# Editing an antibody Fv against a bacterial EfeO-type cupredoxin-like domain-containing protein

Target sequence: MHLRRPRPSRLLWAVALVMGGAALAVAQEPAQHRREFTIVAKDYVFTPDRLEVSQDDLVKIILHSEDVPVSFAIDAYRIFKRVAGMSSISFEFRADQAGTFTFYCNLTTDPRCKDMRGVLSVRAR

Starting Fv: VH: QVQLQQSGAELVRAGSSVKMSCKASGYTFTDYEMNWVKQRPGQGLEWIGYIDPEDGETSYNEKFKGKTTLTVDRSSSTAYMQLRSLTSEDAAVYFCARGEGENPKRSSTERPSWGQGTTLTVSS VL: DIQMTQTTSSLSASLGDRVTISCRASQDVRKFVNWYQQKPDGTVKLLIYYGSNLASGVPSRFSGSGSGTDYSLTISNLEHEDIATYFCQQFLYDPWTFGGGTKLEIK

Computed backbone of the complex, before any changes:
């Protein structure tokens, strides 16, 4: 029985075992995964407000506002994206920095935007 | 100090294309979207769209899809707008305008900043 | 698209006057309205954002007000440097749309 690679909660891999003789676990090399999240902005709240990925994952964000213009900013990743009210955008980035990062609304023209925040958690390999 | 320096006036034949530039300085070019706006004589302002200089993603006003292409050169902090298949309706002044944003870790002004405009004249 | 209407295209006033420029949206824009000044040389700057907030470096004699569909820009104690065309703009929904402008002249 070989390596069972525990993966972050965003992706699980199960190895089917074969009956008969010795049961063998197939070791699987870590792979870059595609992760997709739909984030809804409504009433100055991001939903979900917590994202968990593994380092080097290719992350796609679909950001939809149900009401007013907002932005989605993560300083360390140089992400600064705006979406209009009742509209959607999508963008991708590679999660190449491990750690915990705040994402937030950074529009200066709406004083309530600053209350919008969430957390991106990037697990080291 | 934020500055947006646009390329000079253009006189271009109907049916051809033109590409104009907007060079940014005084801020981190990739941190703010770049908008483009059209102003015909005696008309109001029309929003064309924007580009995110970090990844090249664009969003266009439907009225200008197929007419315009927005691009950037990150190494020179320059945004470009190309207009194709020019007609007399394209004769206008075109502005670039930096989007807004606030980052608590920066001390610079976060309000929109506009270029001086590029005048396009279209000849028959 | 949201239509922004400035019914007054041209306005004459005297130095020291108080003038009000109106802007009406075709639907509720929830105070997502900016006001811009375009000087005679063509340069454009932001005056007011989010209906009533004064932009940095703009004189306090400028003010914005309104809600819903009806917005206005007020210039108190009019000065010669205020000769310009003034535009409202909604930024609630894409595409961003602008009013037709109000040209202010000093008589």
């Amino acid at each position: 029985m070989h390596l069972r690679r525990p993966r972050p909660s965003r992706l699980l891999w199960a190895v089917a075992l074969v009956m008969g003789g010795a049961a063998l676990a197939v070791a699987q090399e870590p792979a870059q995964h595609r992760r997709e999240f739909t984030i809804v902005a409504k009433d100055y709240v991001f939903t979900p407000d917590r994202l968990e990925v593994s380092q080097d994952d290719l992350v796609k964000i679909i950001l939809h506002s149900e009401d007013v213009p907002v932005s989605f900013a993560i300083d360390a990743y140089r992400i600064f994206k705006r979406v209009a009210g009742m509209s959607s955008i999508s963008f991708e980035f590679r999660a190449d920095q491990a750690g915990t990062f705040t994402f937030y609304c950074n529009l200066t023209t709406d004083p309530r935007c600053k209350d919008m925040r969430g957390v991106l958690s990037v697990r080291a390999r | 100090q934020v500055q947006l320096q646009q390329s000079g006036a253009e006189l271009v034949r109907a049916g051809s294309s033109v590409k104009m530039s907007c060079k940014a300085s005084g801020y981190t070019f990739t941190d703010y979207e770049m908008n483009w706006v059209k102003q015909r004589p005696g008309q109001g302002l029309e929003w064309i769209g924007y580009i995110d200089p970090e990844d090249g993603e664009t969003s266009y006003n439907e009225k200008f899809k197929g007419k315009t292409t927005l691009t950037v050169d990150r190494s020179s902090s320059t945004a470009y707008m190309q207009l194709r298949s020019l007609t007399s309706e394209d004769a206008a002044v075109y502005f670039c305008a930096r989007g807004e944003g606030e980052n608590p870790k920066r001390s610079s002004t976060e309000r929109p900043s506009w270029g001086q405009g590029t005048t396009l004249t279209v000849s028959s | 698209d949201i239509q922004m209407t400035q019914t007054t295209s041209s306005l004459s006033a005297s130095l020291g006057d108080r003038v009000t420029i109106s802007c009406r949206a075709s639907q509720d824009v929830r105070k997502f309205v900016n006001w811009y000044q375009q000087k005679p040389d063509g340069t454009v700057k932001l005056l007011i954002y989010y209906g009533s907030n004064l932009a940095s470096g703009v004189p306090s004699r400028f003010s914005g007000s309104g809600s819903g569909t009806d917005y206005s820009l007020t210039i108190s104690n009019l000065e010669h440097e205020d000769i310009a065309t003034y535009f409202c703009q909604q930024f609630l929904y894409d595409p961003w749309t602008f009013g037709g402008g109000t040209k202010l002249e000093i008589k």

The site includes a basic strand, where target Arg78, Lys81 and Arg82 flank Phe80, facing mainly acidic antibody residues. Target loops supply Val68 and Pro69, the stretch from Ala84 to Gly85, and the stretch from Asn106 to Asp110, which leads into Pro111 and Arg112.

Antibody residues are labelled heavy or light and numbered sequentially along each chain. All structures and binding effects are computed rather than measured, and may be mistaken. Each trial is compared with the baseline, the best design up to that point.

## The light chain and the target loops

Trial 1 changes light Arg30 to Pro and light Tyr93 to Leu, and the variant is predicted to bind far worse. In the baseline, the arginine only grazes target Asp67 and Val68, while the tyrosine rests against target Gly85 and Met86. The variant cannot be placed reliably on the target, so a distorted loop or lost aromatic packing remains conjecture.

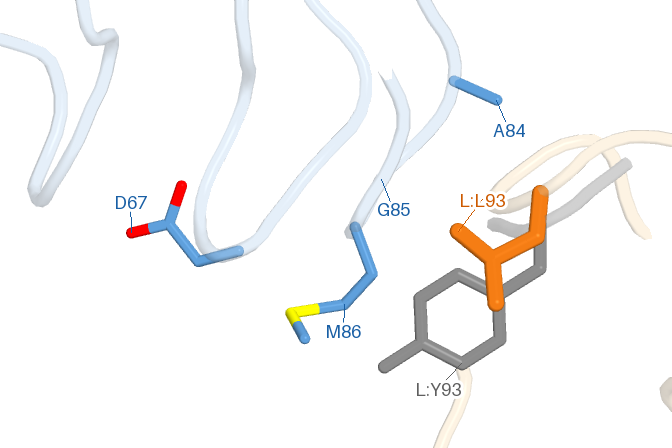
Light Tyr93 to Leu is overlaid on the earlier pose near target Ala84, Gly85 and Met86, with the old side chain gray, the new one orange and target residues blue. Throughout, dashed lines are the polar contacts of just the one model drawn; the text goes by what most predictions agree on, which may be fewer bonds.

In trial 2, light Arg30 to Tyr and light Phe32 to His give worse predicted binding. The tyrosine finds no lasting partner. The histidine keeps the phenylalanine's contacts with target Val68 and Pro69 but loses Asp110, suggesting that a smaller, more polar ring covers this patch less well.

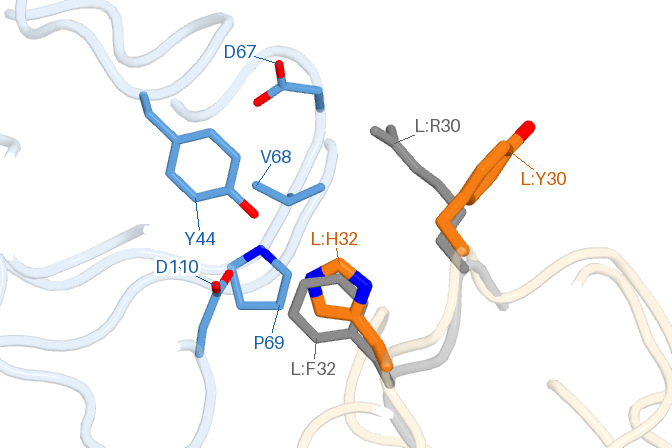
Light Phe32 to His and Arg30 to Tyr are shown with target Val68, Pro69 and Asp110.

## The heavy chain around target Phe80

Trial 3 pairs heavy Tyr50 to Asp with heavy Gly101 to Leu and is predicted to bind about as well as the baseline. The aspartate forms a salt bridge with target Arg82, replacing the tyrosine's packing and its hydrogen bond to that residue's backbone. The leucine reaches target Phe80, Asn106 and Leu107, where glycine offers little. Gains and losses may cancel, and neither edit is kept.

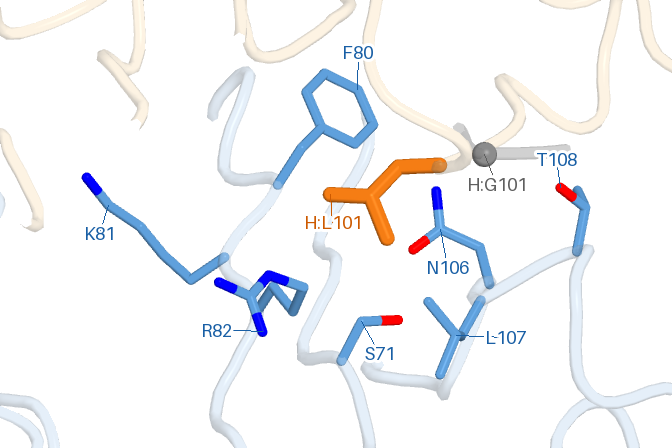
Heavy Gly101 to Leu is shown with target Phe80, Asn106 and Leu107.

With heavy Gly101 to Ile and heavy Asn103 to Gly, both in CDR-H3, trial 4 is predicted to bind better. The isoleucine lies against target Ser71, Phe80, Lys81 and Arg82, while heavy position 103 stays marginal. Nearby, heavy Glu100 gains a backbone hydrogen bond with target Thr108, and heavy Pro104 meets target Phe80. Added nonpolar bulk and a flexible glycine may together help seat the loop. Both edits enter the baseline.

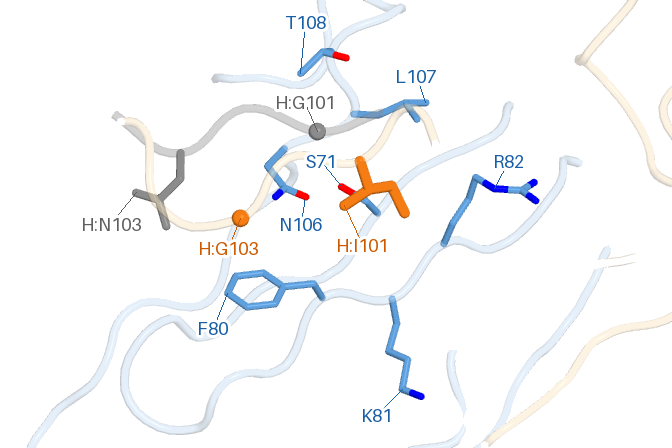
Heavy Gly101 to Ile and Asn103 to Gly are shown with target Ser71, Phe80, Lys81 and Arg82.

## The basic strand and its neighbours

Trial 5, light Tyr49 to Phe with light Asp94 to Asn, is predicted to bind far worse. The framework ring at light 49 still contacts target Thr109. The asparagine stays against target Ala84 but loses the salt bridge to Arg82, making the missing charge the likelier cause.

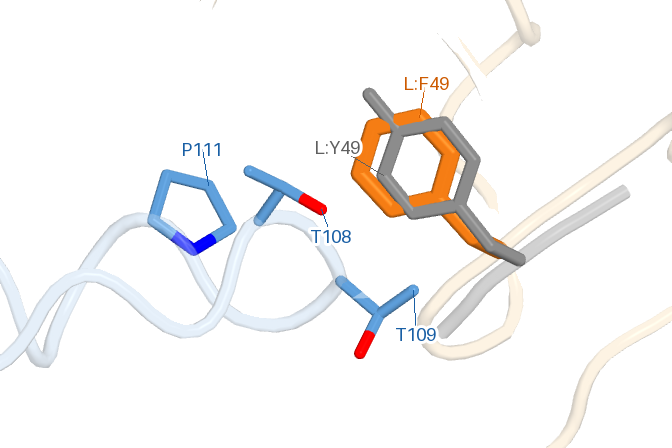
Light Tyr49 to Phe is shown with target Thr108, Thr109 and Pro111.

Heavy Gly103 to Leu and light Tyr93 to Ser, in trial 6, also make predicted binding far worse. The leucine meets target Phe80, but heavy Pro104 loses its contact there. The serine only brushes target Ala84 and Gly85, giving up the tyrosine's cover of Gly85 and Met86. Together with trial 1, this suggests that the ring at light 93 matters.

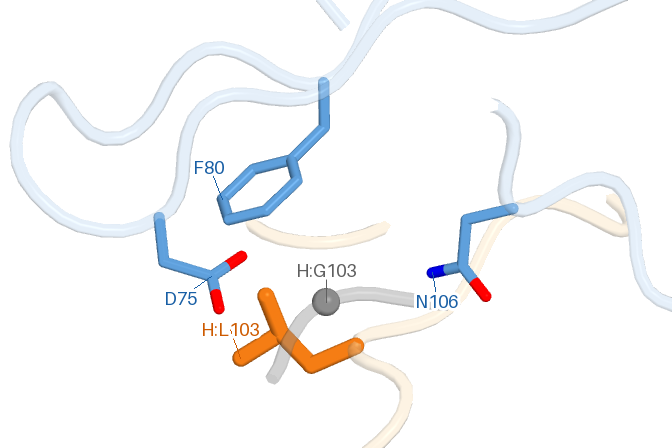
Heavy Gly103 to Leu is shown with target Asp75, Phe80 and Asn106.

Trial 7 changes heavy Glu57 to Tyr and light Tyr49 to Thr, leaving predicted binding essentially unchanged. The new tyrosine trades a faint contact with target Lys81 for packing against Ile89. The threonine still reaches target Thr109, so that contact needs no ring. Heavy Glu100 loses hydrogen bonds to target Thr108 and Thr109, perhaps offsetting any gain. The baseline stands.

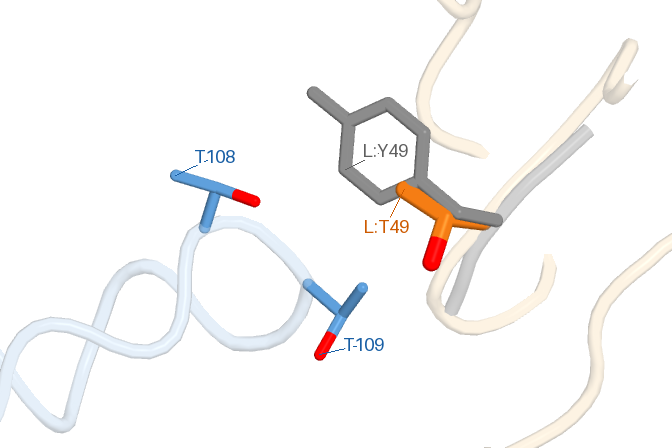
Light Tyr49 to Thr is shown with target Thr108 and Thr109.

Trial 8 combines heavy Tyr50 to Phe with heavy Pro104 to Ala and is predicted to bind worse. Without its hydroxyl, the ring loses the hydrogen bond to the backbone of target Arg82 and most of its packing there. The alanine gives up the proline's contact with target Phe80. Either loss could contribute.

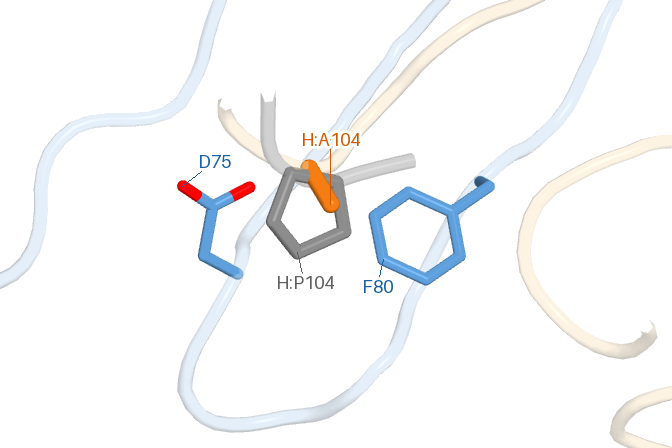
Heavy Pro104 to Ala is shown with target Asp75 and Phe80.

After heavy Asn35 to Lys and heavy Asp52 to Leu in trial 9, the Fv is predicted to bind worse. The lysine finds no stable partner and puts positive charge at a position bordering target Arg82. The leucine exchanges a salt bridge with target Lys81 for contact with Phe80. Heavy Glu57 pairs with target Lys81 instead, apparently without making up the difference.

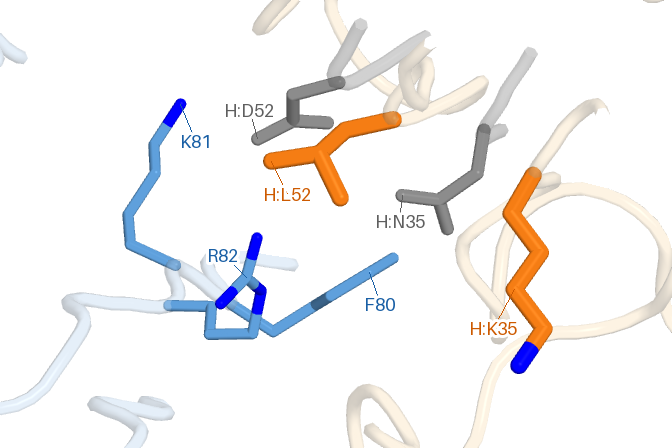
Heavy Asp52 to Leu and Asn35 to Lys are shown with target Phe80, Lys81 and Arg82.

Trial 10 introduces heavy Asp31 to Gln and heavy Asp55 to Leu, and predicted binding is worse. The glutamine stays against target Phe80 but loses the baseline's salt bridge to Arg78, while the leucine loses the bridge to target Lys81. Heavy Glu57 again steps in, but the reduced negative charge probably suits this basic strand less well.

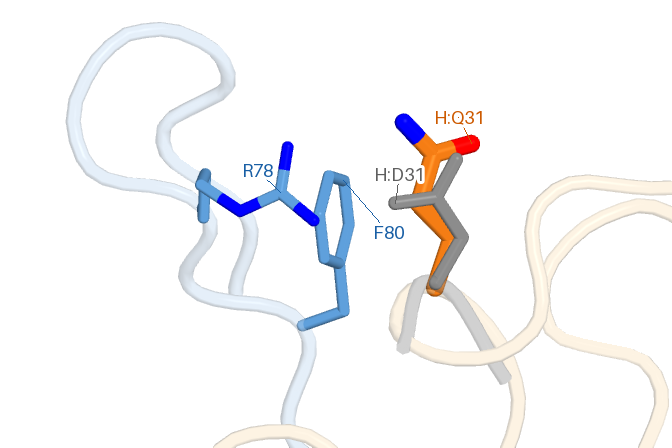
Heavy Asp31 to Gln is shown with target Arg78 and Phe80.

## The target segment from Asn106 to Arg112

In trial 11, heavy Glu102 to Gln and light Tyr50 to Ser yield a design predicted to bind better. The glutamine keeps contact with target Thr108 and adds a backbone hydrogen bond with Asn106. The serine replaces ring packing against target Pro111 with a hydrogen bond to the Thr109 backbone, and light Phe32 now reaches target Arg112. A smaller side chain may let this segment settle closer, though the edits' effects cannot be separated. Both are carried forward.

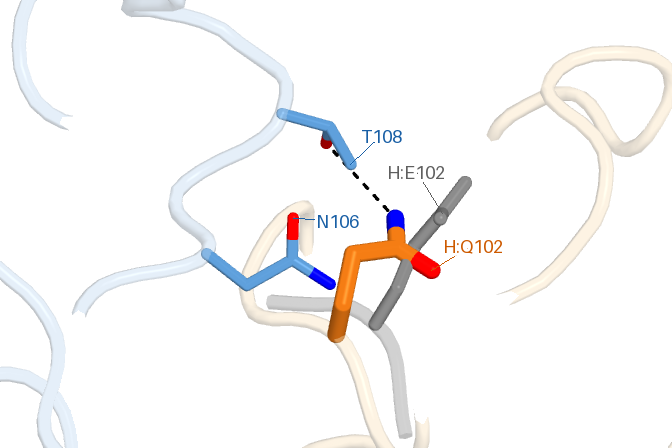
Heavy Glu102 to Gln is shown with target Asn106 and Thr108.

Trial 12, heavy Glu57 to Ile with light Phe32 to Tyr, is predicted to bind worse. The tyrosine preserves the ring's packing and adds hydrogen bonds to target Tyr44 and Asp110. The isoleucine contacts target Phe91 but removes the salt bridge that the glutamate makes with target Lys81 in this baseline. That loss, or the cost of burying a hydroxyl, may outweigh the new bonds.

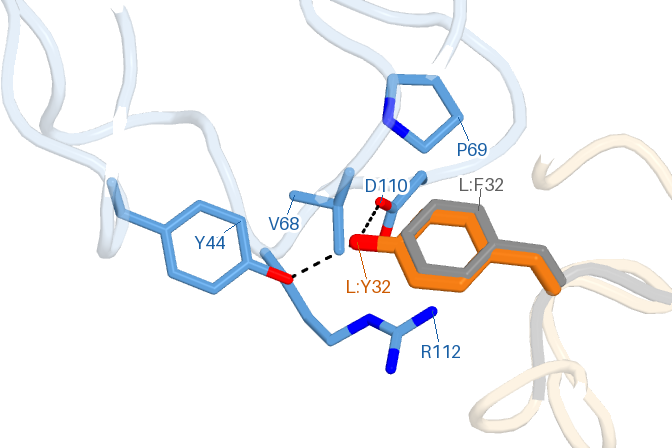
Light Phe32 to Tyr is shown with target Tyr44, Val68, Pro69 and Asp110.

## Around target Arg78 and Arg82

With heavy Asp31 to Asn and light Asp94 to Val, trial 13 is predicted to bind far worse. The asparagine loses hold of target Arg78 and Phe80. The valine keeps contact with target Ala84 but cannot form a salt bridge with Arg82. As in trial 5, a large predicted loss accompanies removal of the acid at light 94.

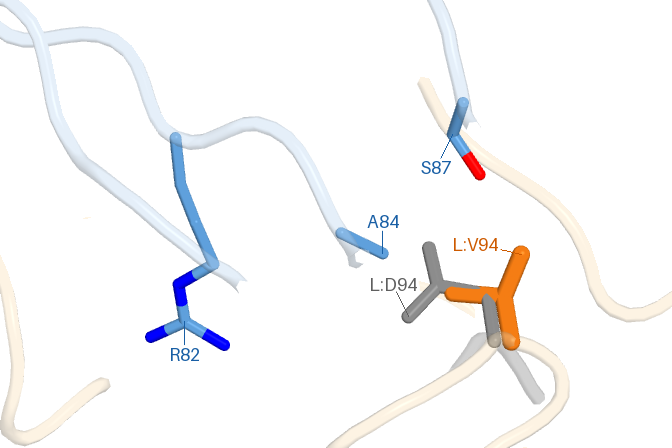
Light Asp94 to Val is shown with target Arg82, Ala84 and Ser87.

Trial 14 changes heavy Tyr50 to Arg and light Phe32 to Leu, giving worse predicted binding. The new arginine sits close to the like-charged target Arg82, whose salt bridge with heavy Glu33 disappears. The leucine keeps most of the phenylalanine's contacts but misses target Arg112. Repulsion is a plausible cause, and reduced packing may add to it.

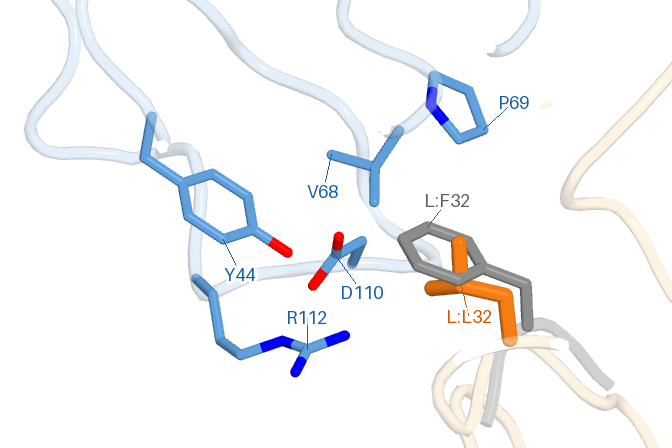
Light Phe32 to Leu is shown with target Val68, Pro69, Asp110 and Arg112.

Heavy Asp31 to Ala and heavy Glu100 to Asp leave predicted binding about level in trial 15. The alanine retains contact with target Phe80 without the bridge to Arg78, which suggests that this bridge is dispensable. The shorter acid at heavy 100 hydrogen-bonds to target Thr109 in place of Thr108. Neither edit is retained.

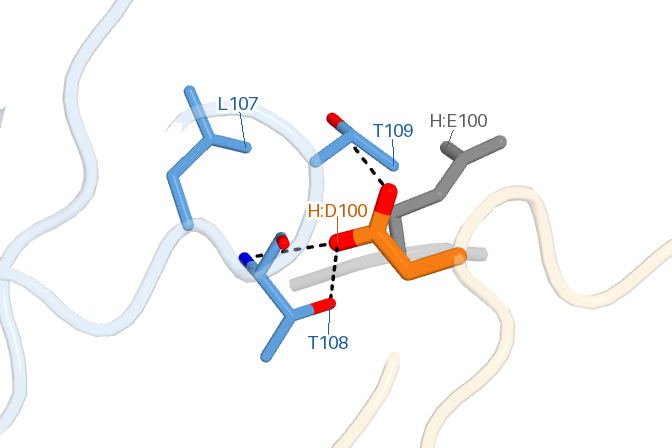
Heavy Glu100 to Asp is shown with target Leu107, Thr108 and Thr109.

Trial 16 pairs heavy Glu54 to Gly with heavy Gly99 to Leu and is predicted to bind better. The glycine gives up packing and a salt bridge with target Arg78, and the leucine adds only a glancing contact with target Thr109, so direct contacts do not explain the gain. A shift in CDR-H3 might: heavy Ile101 takes over the backbone bonding to target Thr108 from heavy Glu100, which now lies against target Arg82. Both edits are kept.

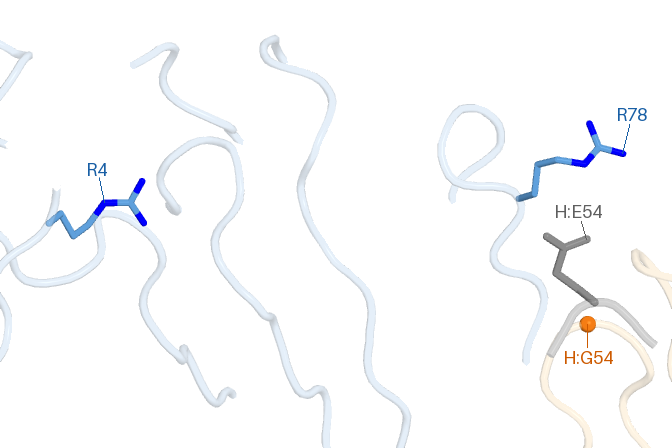
Heavy Glu54 to Gly is shown with target Arg4 and Arg78.

## The whole interface

The best design comes from trial 16 and is predicted to bind far better than the start, with a confidently modelled interface. It carries heavy Glu54 to Gly, Gly99 to Leu, Gly101 to Ile, Glu102 to Gln and Asn103 to Gly, plus light Tyr50 to Ser.

Final Fv: VH: QVQLQQSGAELVRAGSSVKMSCKASGYTFTDYEMNWVKQRPGQGLEWIGYIDPGDGETSYNEKFKGKTTLTVDRSSSTAYMQLRSLTSEDAAVYFCARLEIQGPKRSSTERPSWGQGTTLTVSS VL: DIQMTQTTSSLSASLGDRVTISCRASQDVRKFVNWYQQKPDGTVKLLIYSGSNLASGVPSRFSGSGSGTDYSLTISNLEHEDIATYFCQQFLYDPWTFGGGTKLEIK

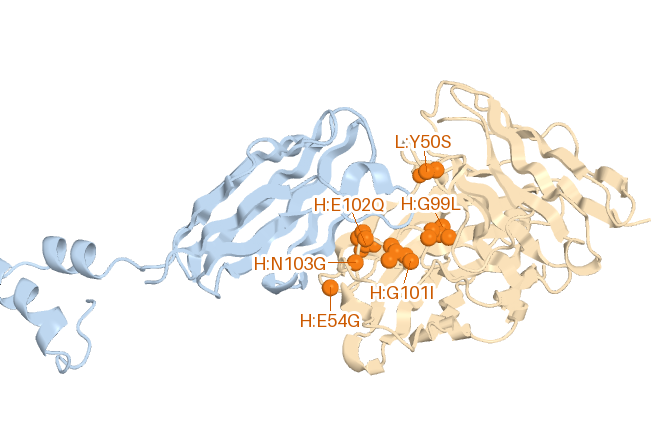
The final complex shows the target in pale blue and the antibody in pale orange, with side chains that differ from the start as orange spheres.

Because every trial pairs edits, preferences at single positions are inferences. The predictions favor acids facing target Arg82, from light Asp94 and heavy Glu33, and facing target Lys81, from heavy Asp52, Asp55 and possibly Glu57. Pairing with target Arg78 appears less important. They also favor light Tyr93 over target Gly85 and Met86, and light Phe32 over target Val68 and Pro69.

In CDR-H3, the favored pattern is aliphatic bulk at heavy 99 and 101, followed by glutamine, glycine and proline. This loop covers target Phe80 and bonds through its backbone to target Asn106 and Thr108, while a small hydroxyl side chain at light 50 suits target Thr109 and Asp110. The predictions argue against neutralizing light Asp94, shrinking light Tyr93, replacing the acids around target Lys81 with hydrophobic residues, and placing positive charge near target Arg82.